# Side-chain substitutions in a minibinder against a DUF4304 protein

A phenylalanine projecting from a helix marks this site on the target, a DUF4304 domain-containing protein from Caulobacteraceae. Every structure and effect described here is predicted, and none rests on measurement.

Target: MAAENIEQAFKVVLGQIADHLKPHGFSKRGNAFRRLSSGNAIVVEVQRSQSSTNDFVRFTFNVGVVSGRLLEERQPDVSKVGAMDAHLRERIGQFLANPADKWWELDAGTKPIDLVTDLAPLLDAAVRFLQAHADDAQLIELWESGQSPGLTDFQRQRFLRELKAA

Starting binder, 79 residues: SAERRAVVRRLVAELRRVPSSDRPKLDSILMRLERNGMRANINPYPEDGEDVLEVYEDEDEYEFETRQYSVRVRRLRRR

Predicted complex (target, then binder):
Amino acid sequence: MAAENIEQAFKVVLGQIADHLKPHGFSKRGNAFRRLSSGNAIVVEVQRSQSSTNDFVRFTFNVGVVSGRLLEERQPDVSKVGAMDAHLRERIGQFLANPADKWWELDAGTKPIDLVTDLAPLLDAAVRFLQAHADDAQLIELWESGQSPGLTDFQRQRFLRELKAA
Amino acid sequence: SAERRAVVRRLVAELRRVPSSDRPKLDSILMRLERNGMRANINPYPEDGEDVLEVYEDEDEYEFETRQYSVRVRRLRRR
């Protein structure tokens, strides 16, 4: 009973997040929300904590931009990519005014709408950043400036080289 | 070759133990994996707490998660 309530409430939270992101061109598939544009994808993906139980769900978001031109043959196409496939990557807490690893908890006393109201401004900040770097020219500009969200220096230089050669 | 596969397995084992703060070591391992025909994709979405669940392992692909990051190592394909 409690476990069914928690999972159902979590589905409601995800549905309300989908409603929030839909005006920005995102569609939901499983635990991920994607916006496709010009062969690239913006991804917002839910990560459930391994510490979740039948009594609560602990979760956060991983976000990123996937360049379709950088995808390798064995990777999913841009319509099915996850945050792990992204070439620009961040944990959503990086978009707080004071960046920190932010997780939310949903338990029997949690109202889904209160959770979504709390996280919506952070989703908006993340989406704005991702949209500013969503096409390949914007990614190149970012990487040429020396920034490499979610990457090592080796990865940044390799992606930059490959994208400019393509 | 069996020798290259053994090198890759050792590099993957090293990668599983590298803390996220040791960027030079991460870059060194990534470079050595590419020299051996493998590309590692490191996802810096850590979770404090539980140790890594190793999800998949075969000759073409390794997938695991540490407390500090998730890693997918795949064979580079010739074009």
């Amino acid at each position: 009973m409690a476990a069914e309530n928690i999972e159902q409430a979590f589905k409601v939270v995800l549905g309300q997040i989908a409603d929030h992101l839909k005006p920005h061109g995102f569609s939901k598939r499983g635990n991920a929300f994607r916006r496709l544009s010009s062969g690239n994808a913006i991804v917002v993906e839910v990560q459930r904590s391994q510490s979740s139980t039948n009594d609560f769900v602990r979760f956060t978001f991983n976000v990123g931009v996937v360049s379709g031109r950088l995808l390798e043959e064995r990777q999913p196409d841009v319509s099915k990519v996850g945050a792990m496939d992204a070439h620009l990557r961040e944990r959503i807490g990086q978009f707080l005014a004071n960046p920190a690893d932010k997780w939310w908890e949903l338990d029997a006393g949690t109202k889904p709408i209160d959770l979504v109201t709390d996280l919506a401004p952070l989703l908006d900040a993340a989406v704005r950043f991702l949209q500013a770097h969503a096409d390949d020219a914007q990614l190149i500009e970012l990487w040429e400036s020396g920034q490499s969200p979610g990457l090592t220096d080796f990865q940044r230089q390799r992606f930059l080289r490959e994208l400019k050669a393509a | 070759s069996a020798e290259r596969r053994a090198v890759v397995r050792r590099l993957v084992a090293e990668l599983r133990r590298v803390p996220s703060s040791d960027r030079p070591k991460l870059d060194s391992i990534l470079m050595r994996l590419e020299r051996n025909g493998m590309r590692a994709n490191i996802n810096p979405y850590p979770e404090d707490g539980e140790d890594v669940l190793e999800v998949y392992e075969d000759e073409d692909e390794y997938e695991f998660e540490t407390r500090q990051y998730s890693v997918r190592v795949r064979r580079l394909r010739r074009r």

The binder's second helix surrounds that residue, target Phe154. Its sheet lies against target Met84, and the loop after its first strand reaches target Ser49 and Gln50. Each trial modifies the best design so far, called the baseline.

## Leu30Thr, Glu34Met and Arg74Lys

Let's talk about Leu30Thr, Glu34Met and Arg74Lys. Together they are predicted to hurt binding. In the binder's second helix, the smaller Thr30 keeps target Phe154 but loses Thr152 and Gln155, while neutral Met34 gives up the salt bridge to target Arg158. Either loss could matter. Binder position 74 stays peripheral.

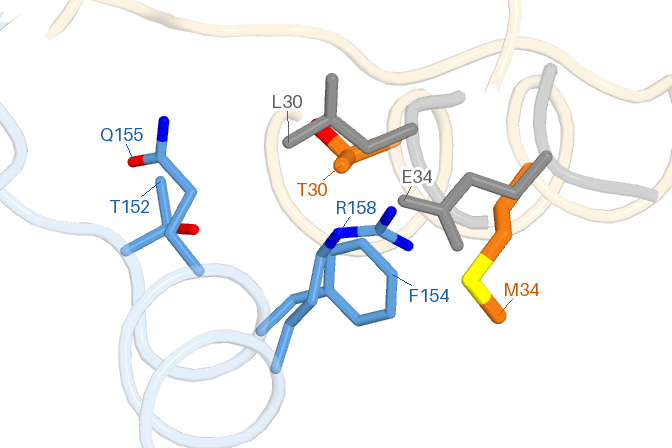
Glu34Met and Leu30Thr, with old side chains gray, new ones orange, and target Thr152, Phe154, Gln155 and Arg158 blue. These views use one predicted model apiece and draw its polar contacts as dashes; the text follows the consensus of the predictions, so the two can differ.

## Arg39Tyr, Glu47Tyr and Glu50Lys

Arg39Tyr, Glu47Tyr and Glu50Lys likely make binding far looser than the baseline's, as modelled. Binder Tyr39 still lies against target Glu72 and Arg158, but cannot replace arginine's salt bridges to target Glu72 and Glu162. In the binder's loop, Tyr47 disengages while Lys50 still touches target Gln50. Lost polar pairings are a plausible cause.

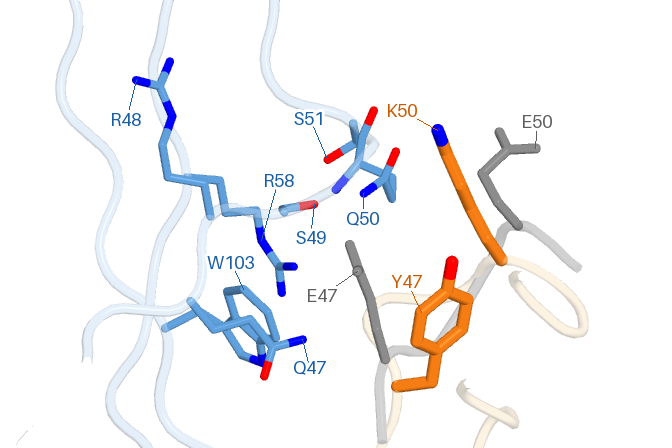
Glu47Tyr and Glu50Lys near target Ser49, Gln50 and Arg58.

## Asp27Glu

The Asp27Glu variant is predicted to be a much weaker binder than the baseline. Binder Asp27 hydrogen-bonds to target Thr152 and rests against Phe154; with glutamate, no reliable bound arrangement emerges. The charge is unchanged, suggesting that side-chain length matters here.

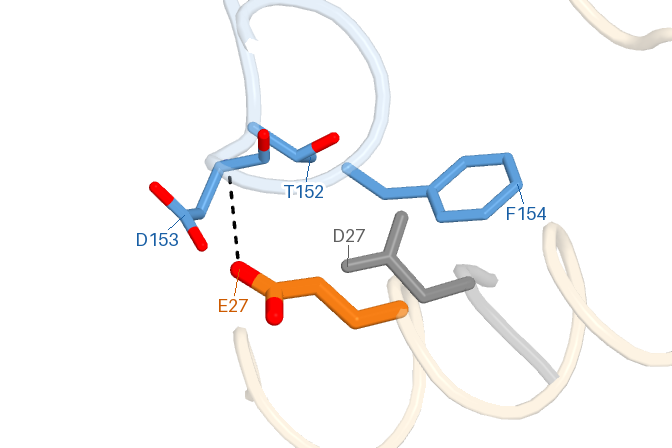
Asp27Glu beside target Thr152, Asp153 and Phe154.

## Glu47Val, Ser70Gly and Arg72Met

When you put Glu47Val, Ser70Gly and Arg72Met into the binder, computed affinity falls. Valine cannot make glutamate's hydrogen bonds to target Ser49 and Gln50. On the binder's fourth strand, Gly70 only grazes target Met84, while Met72 keeps that packing but loses the salt bridge to target Asp85. The binder also shifts, and no single cause is isolated.

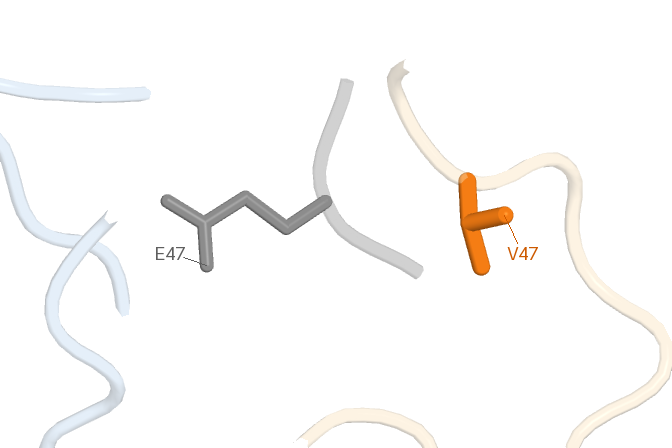
Glu47Val, with the old binder laid onto the new pose.

## Arg23Lys, Asn43Glu and Glu47Gln

Arg23Lys, Asn43Glu and Glu47Gln render the binder less potent in predicted binding. Binder Glu43 gains a salt bridge to target Arg89, but neighboring binder Asn41 trades hydrogen bonds to target Met84 and Arg89 for one to Arg158. Binder Gln47 loses the bonds to target Ser49 and Gln50, and binder Lys23 remains marginal. A new salt bridge does not guarantee a gain.

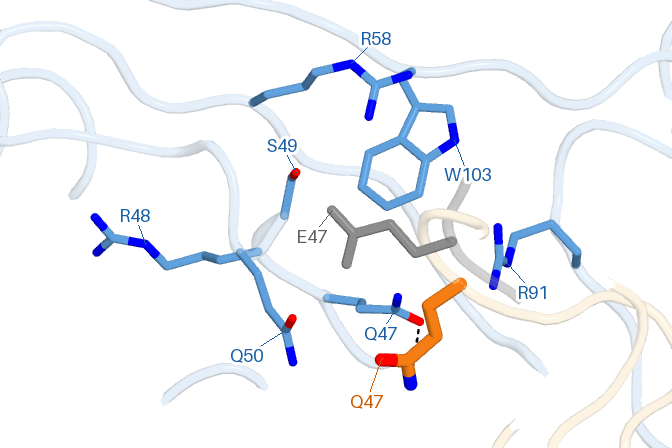
Glu47Gln near target Gln47, Ser49 and Gln50.

## Glu47Gln

Our calculations indicate that Glu47Gln alone strongly favors complex formation. The neutral amide hydrogen-bonds to target Gln50, replacing the acid's contacts with target Ser49 and Gln50. Binder Asn41 again switches to target Arg158, and binder Asp27 adds packing against target Thr152. Removing a charge from this acidic loop while keeping a hydrogen bond may be what helps.

The preceding loss therefore appears to involve Arg23Lys, Asn43Glu or both. Glu47Gln joins the baseline.

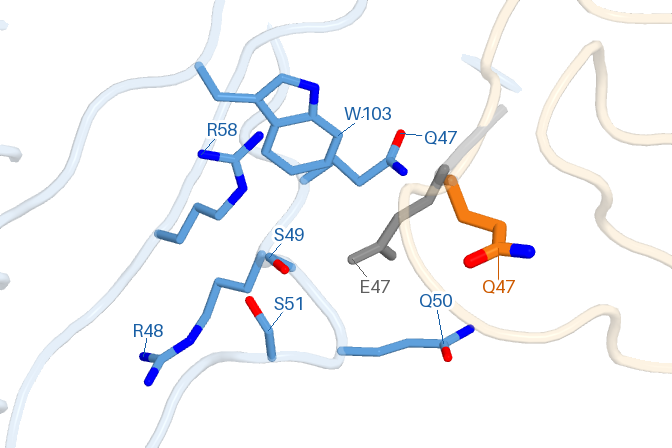
Glu47Gln near target Ser49, Gln50 and Ser51.

## Arg17Ala

Let's talk about Arg17Ala. It is predicted to hurt binding badly. Neither residue makes lasting contact with the target from this first-helix position, although binder Asp27 loses its packing against target Thr152. Direct contacts do not explain so large a drop.

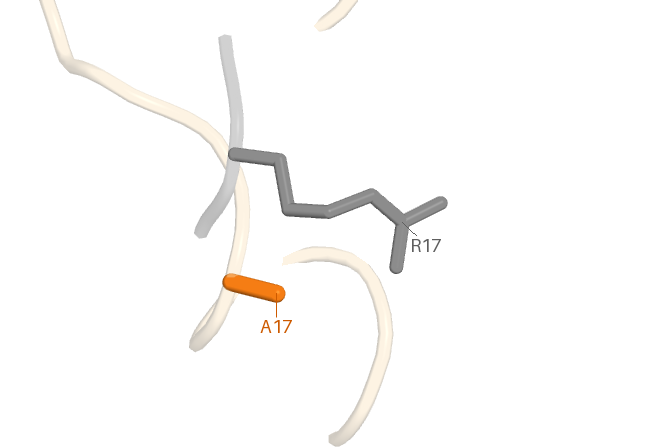
Arg17Ala, with no target residue close enough to draw.

## Val52Asp

Val52Asp likely loosens binding relative to the baseline, as computed. This loop valine brushes target Gln50, whereas aspartate has no consistent partner. The cost may be indirect, since binder Asn41 and Ile42 lose hydrogen bonds to target Arg158 and Gln155, respectively.

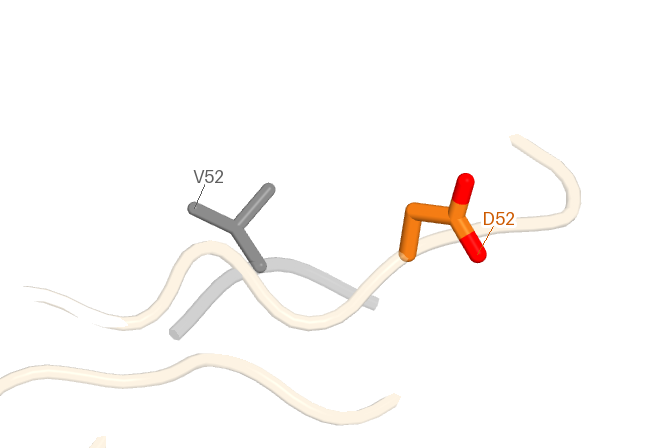
Val52Asp, with the old binder superimposed on the new pose.

## Tyr45Leu

The Tyr45Leu variant is expected to bind more weakly than the baseline. The loop tyrosine spans target Asn62, Ala83, Met84, Arg89 and Glu90 and hydrogen-bonds to the Ala83 backbone. Leucine touches only target Arg91, and the binder shifts. Losing the broad ring and its hydroxyl probably accounts for the decline.

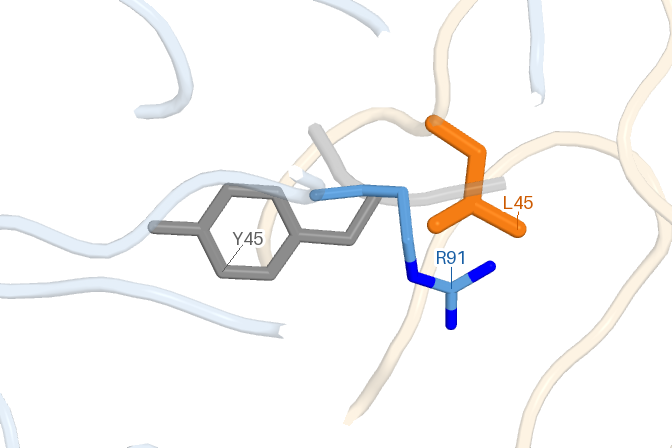
Tyr45Leu beside target Arg91, with the old binder laid onto the new pose.

## Pro44Ile, Val52Asp and Glu54Pro

When you put Pro44Ile, Val52Asp and Glu54Pro into the binder, predicted affinity rises. Unlike proline, isoleucine has a backbone NH, which may enable the new backbone-to-backbone hydrogen bond between binder Ile44, on the first strand, and target Gly150. The binder resettles, bringing its Ile42 against target Gln155 and its Tyr45 into a hydrogen bond with target Arg91.

Binder Asp52 and Pro54 make little or no contact, and Val52Asp alone is unfavorable, but the credit cannot be divided. All three join the baseline.

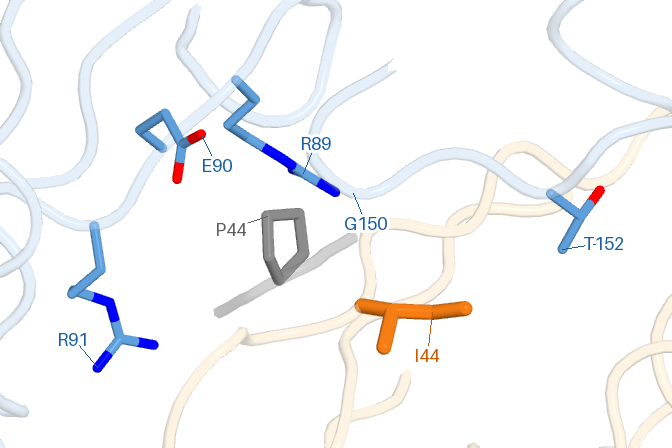
Pro44Ile near target Arg89, Glu90 and Gly150.

## Gln47Gly

Gln47Gly renders the binder about as potent as before in modelled binding. In the shifted baseline, binder Gln47 hydrogen-bonds to target Gln94 and touches Ala100. Glycine loses both, but binder Pro46 gains packing against target Arg91, Gly93 and Pro99, perhaps compensating. The baseline keeps glutamine.

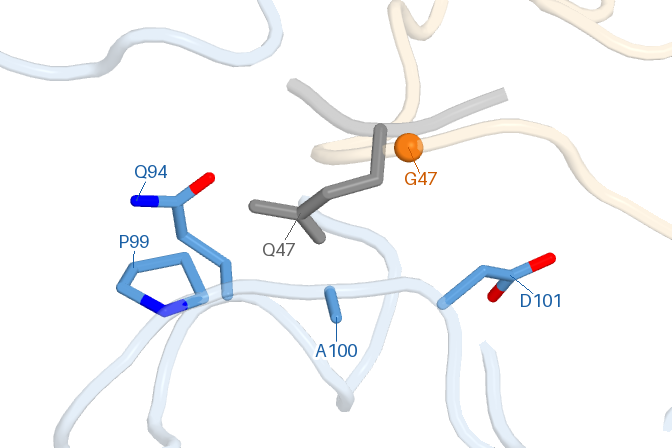
Gln47Gly near target Gln94, Pro99, Ala100 and Asp101.

## Asn41Ser, Asp48Leu and Arg79Trp

Our calculations indicate that Asn41Ser, Asp48Leu and Arg79Trp disfavor complex formation. The binder's terminal Arg79 hydrogen-bonds to the backbone of target Arg69, Leu70 and Leu71, at a helix end suited to positive charge. Tryptophan loses this attachment, a plausible contributor. Binder Ser41 bonds to target Arg89 instead of Arg158, and binder position 48 stays marginal.

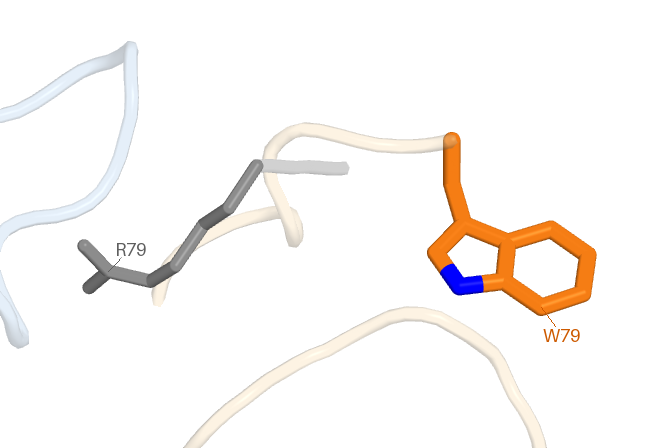
Arg79Trp, with the old binder laid onto the new pose.

## Glu63Phe

Let's talk about Glu63Phe. It hurts predicted binding. Both side chains lie against target Met84 from the binder's third strand, so the ring adds no partner. Binder Ser70 loses its own contact with that methionine, possibly through crowding.

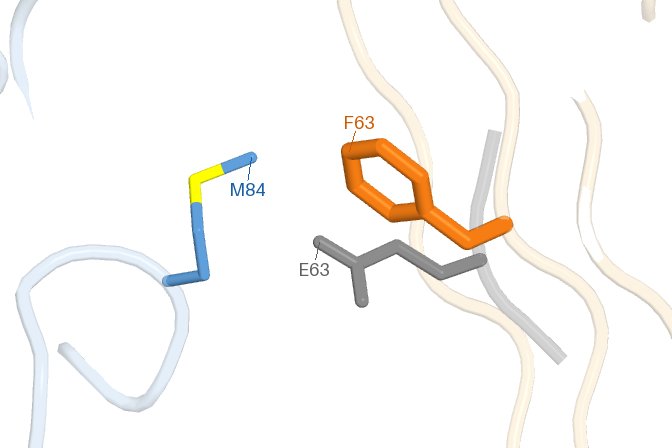
Glu63Phe beside target Met84.

## Leu26Glu, Leu30Pro and Asp51Glu

Leu26Glu, Leu30Pro and Asp51Glu likely make a far looser binder than the baseline, by prediction. No dependable complex emerges. In the baseline, the two leucines cover target Thr152, Phe154 and Gln155, and binder Asp51 hydrogen-bonds to target Gln47, Ser49 and Gln50. Proline may disrupt the second helix, though either glutamate could also contribute.

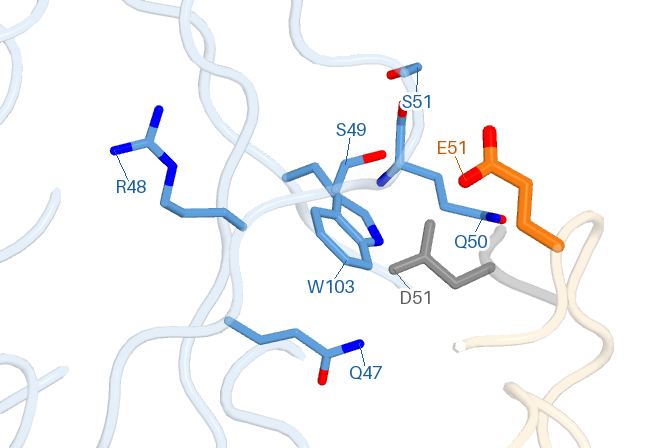
Asp51Glu laid onto the earlier pose, near target Gln47, Ser49 and Gln50.

## Leu26Ile, Asp48Glu and Ser70Trp

The variant with Leu26Ile, Asp48Glu and Ser70Trp is modelled as a weaker binder than the baseline. Binder Trp70 lies against target Met84 and Arg89 but lacks serine's hydrogen bond to that arginine. Binder Ile26, branched closer to the backbone, scarcely reaches target Thr152, and binder Glu48 remains peripheral. The added bulk apparently fails to offset these losses.

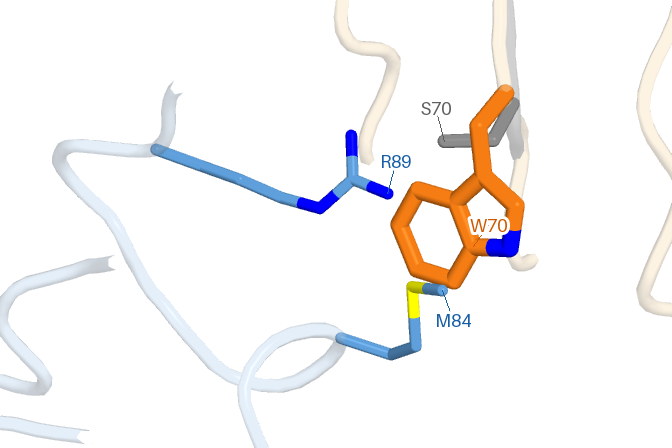
Ser70Trp beside target Met84 and Arg89.

## Ile42Thr

When you put Ile42Thr into the binder, computed affinity falls sharply. Both first-strand residues touch target Gln155, but isoleucine hydrogen-bonds to it through the backbone and threonine through the side chain. Binder Glu50 also loses contacts with target Ser49 and Arg58. Hydrophobic bulk may help seat the strand, though the local contacts hardly explain the size of the effect.

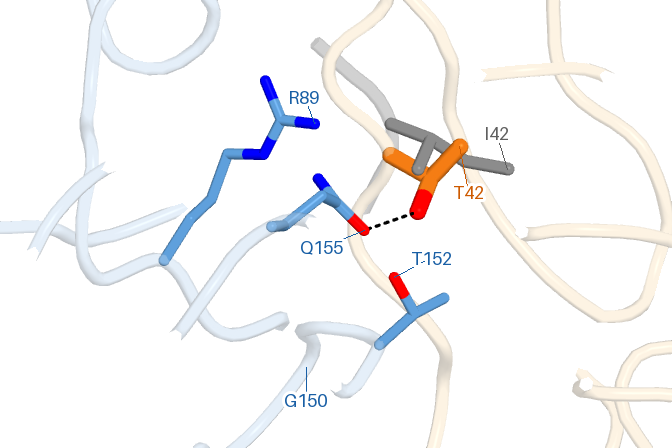
Ile42Thr near target Arg89, Gly150, Thr152 and Gln155.

## Leu30Tyr, Glu34Met and Arg79Met

Leu30Tyr, Glu34Met and Arg79Met render the binder far less potent in predicted binding. Binder Tyr30 adds a hydrogen bond to target Arg158, but binder Met34 forfeits the salt bridge there. Binder Met79 cannot donate arginine's hydrogen bonds to the target backbone. Losing both charged anchors probably outweighs the new contact.

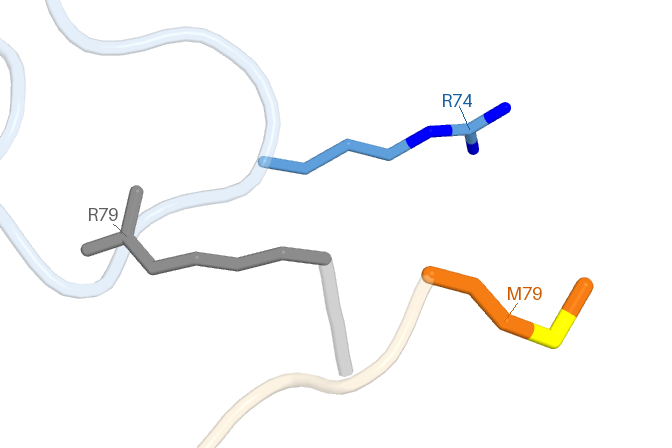
Arg79Met near target Arg74, with the old binder laid onto the new pose.

## Leu30Tyr, Arg39Lys and Arg74Gln

Our calculations indicate that Leu30Tyr, Arg39Lys and Arg74Gln strongly disfavor complex formation. The variant cannot be placed reliably. In the baseline, binder Arg39 pairs with target Glu72 and Glu162, and binder Arg74 with target Glu73 and Asp85. Lysine may bridge two acids less well, glutamine lacks the charge, and tyrosine may crowd target Phe154.

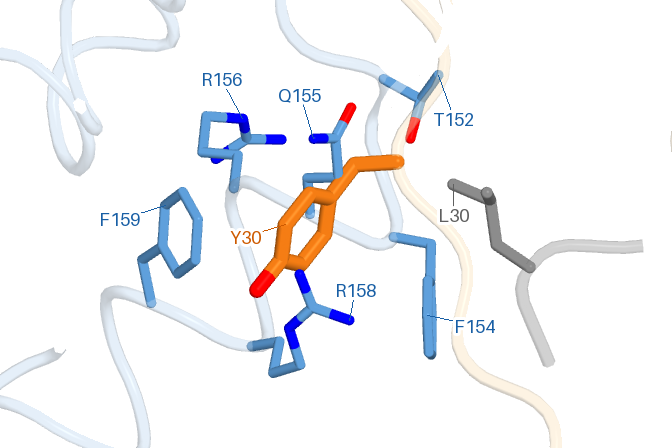
Leu30Tyr laid onto the earlier pose, near target Phe154, Gln155 and Arg158.

## The resulting design

The best design carries Pro44Ile, Glu47Gln, Val52Asp and Glu54Pro. Its interface is confidently modelled, and its predicted binding is far better than the starting binder's.

Final binder: SAERRAVVRRLVAELRRVPSSDRPKLDSILMRLERNGMRANINIYPQDGEDDLPVYEDEDEYEFETRQYSVRVRRLRRR

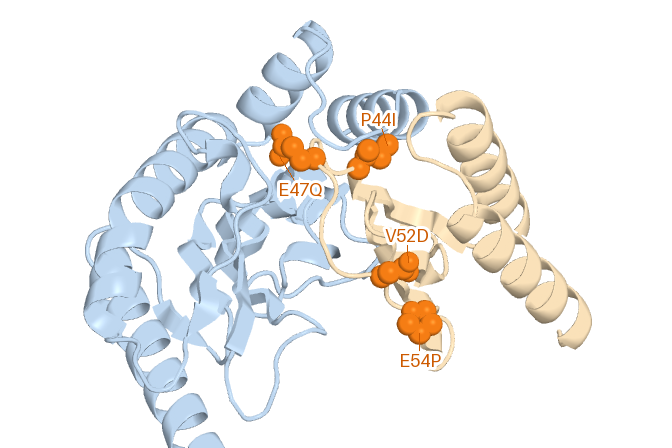
The whole complex, with the target pale blue, the binder pale orange and the substituted side chains as orange spheres.

## What this target wants

Around target Phe154, the predictions favor a binder helix with a short acid at 27, aliphatic residues at 26 and 30, and glutamate at 34 facing target Arg158. They favor binder arginines at 39, 72 and 74 for the target's acids, and at 79 for its backbone. Apart from position 27, these preferences come from combined substitutions.

Along the binder's first strand and loop, the favored pattern is isoleucine at 42, a backbone at 44 able to pair with target Gly150, and tyrosine at 45. Glutamine is preferred to glutamate at binder position 47, although glycine does about as well once the binder has shifted.

The predictions argue against removing salt bridges, adding aromatic bulk beside target Met84, or putting proline in the contact helix. They also caution against assuming that a conservative substitution such as Asp27Glu, or a remote one such as Arg17Ala, is harmless.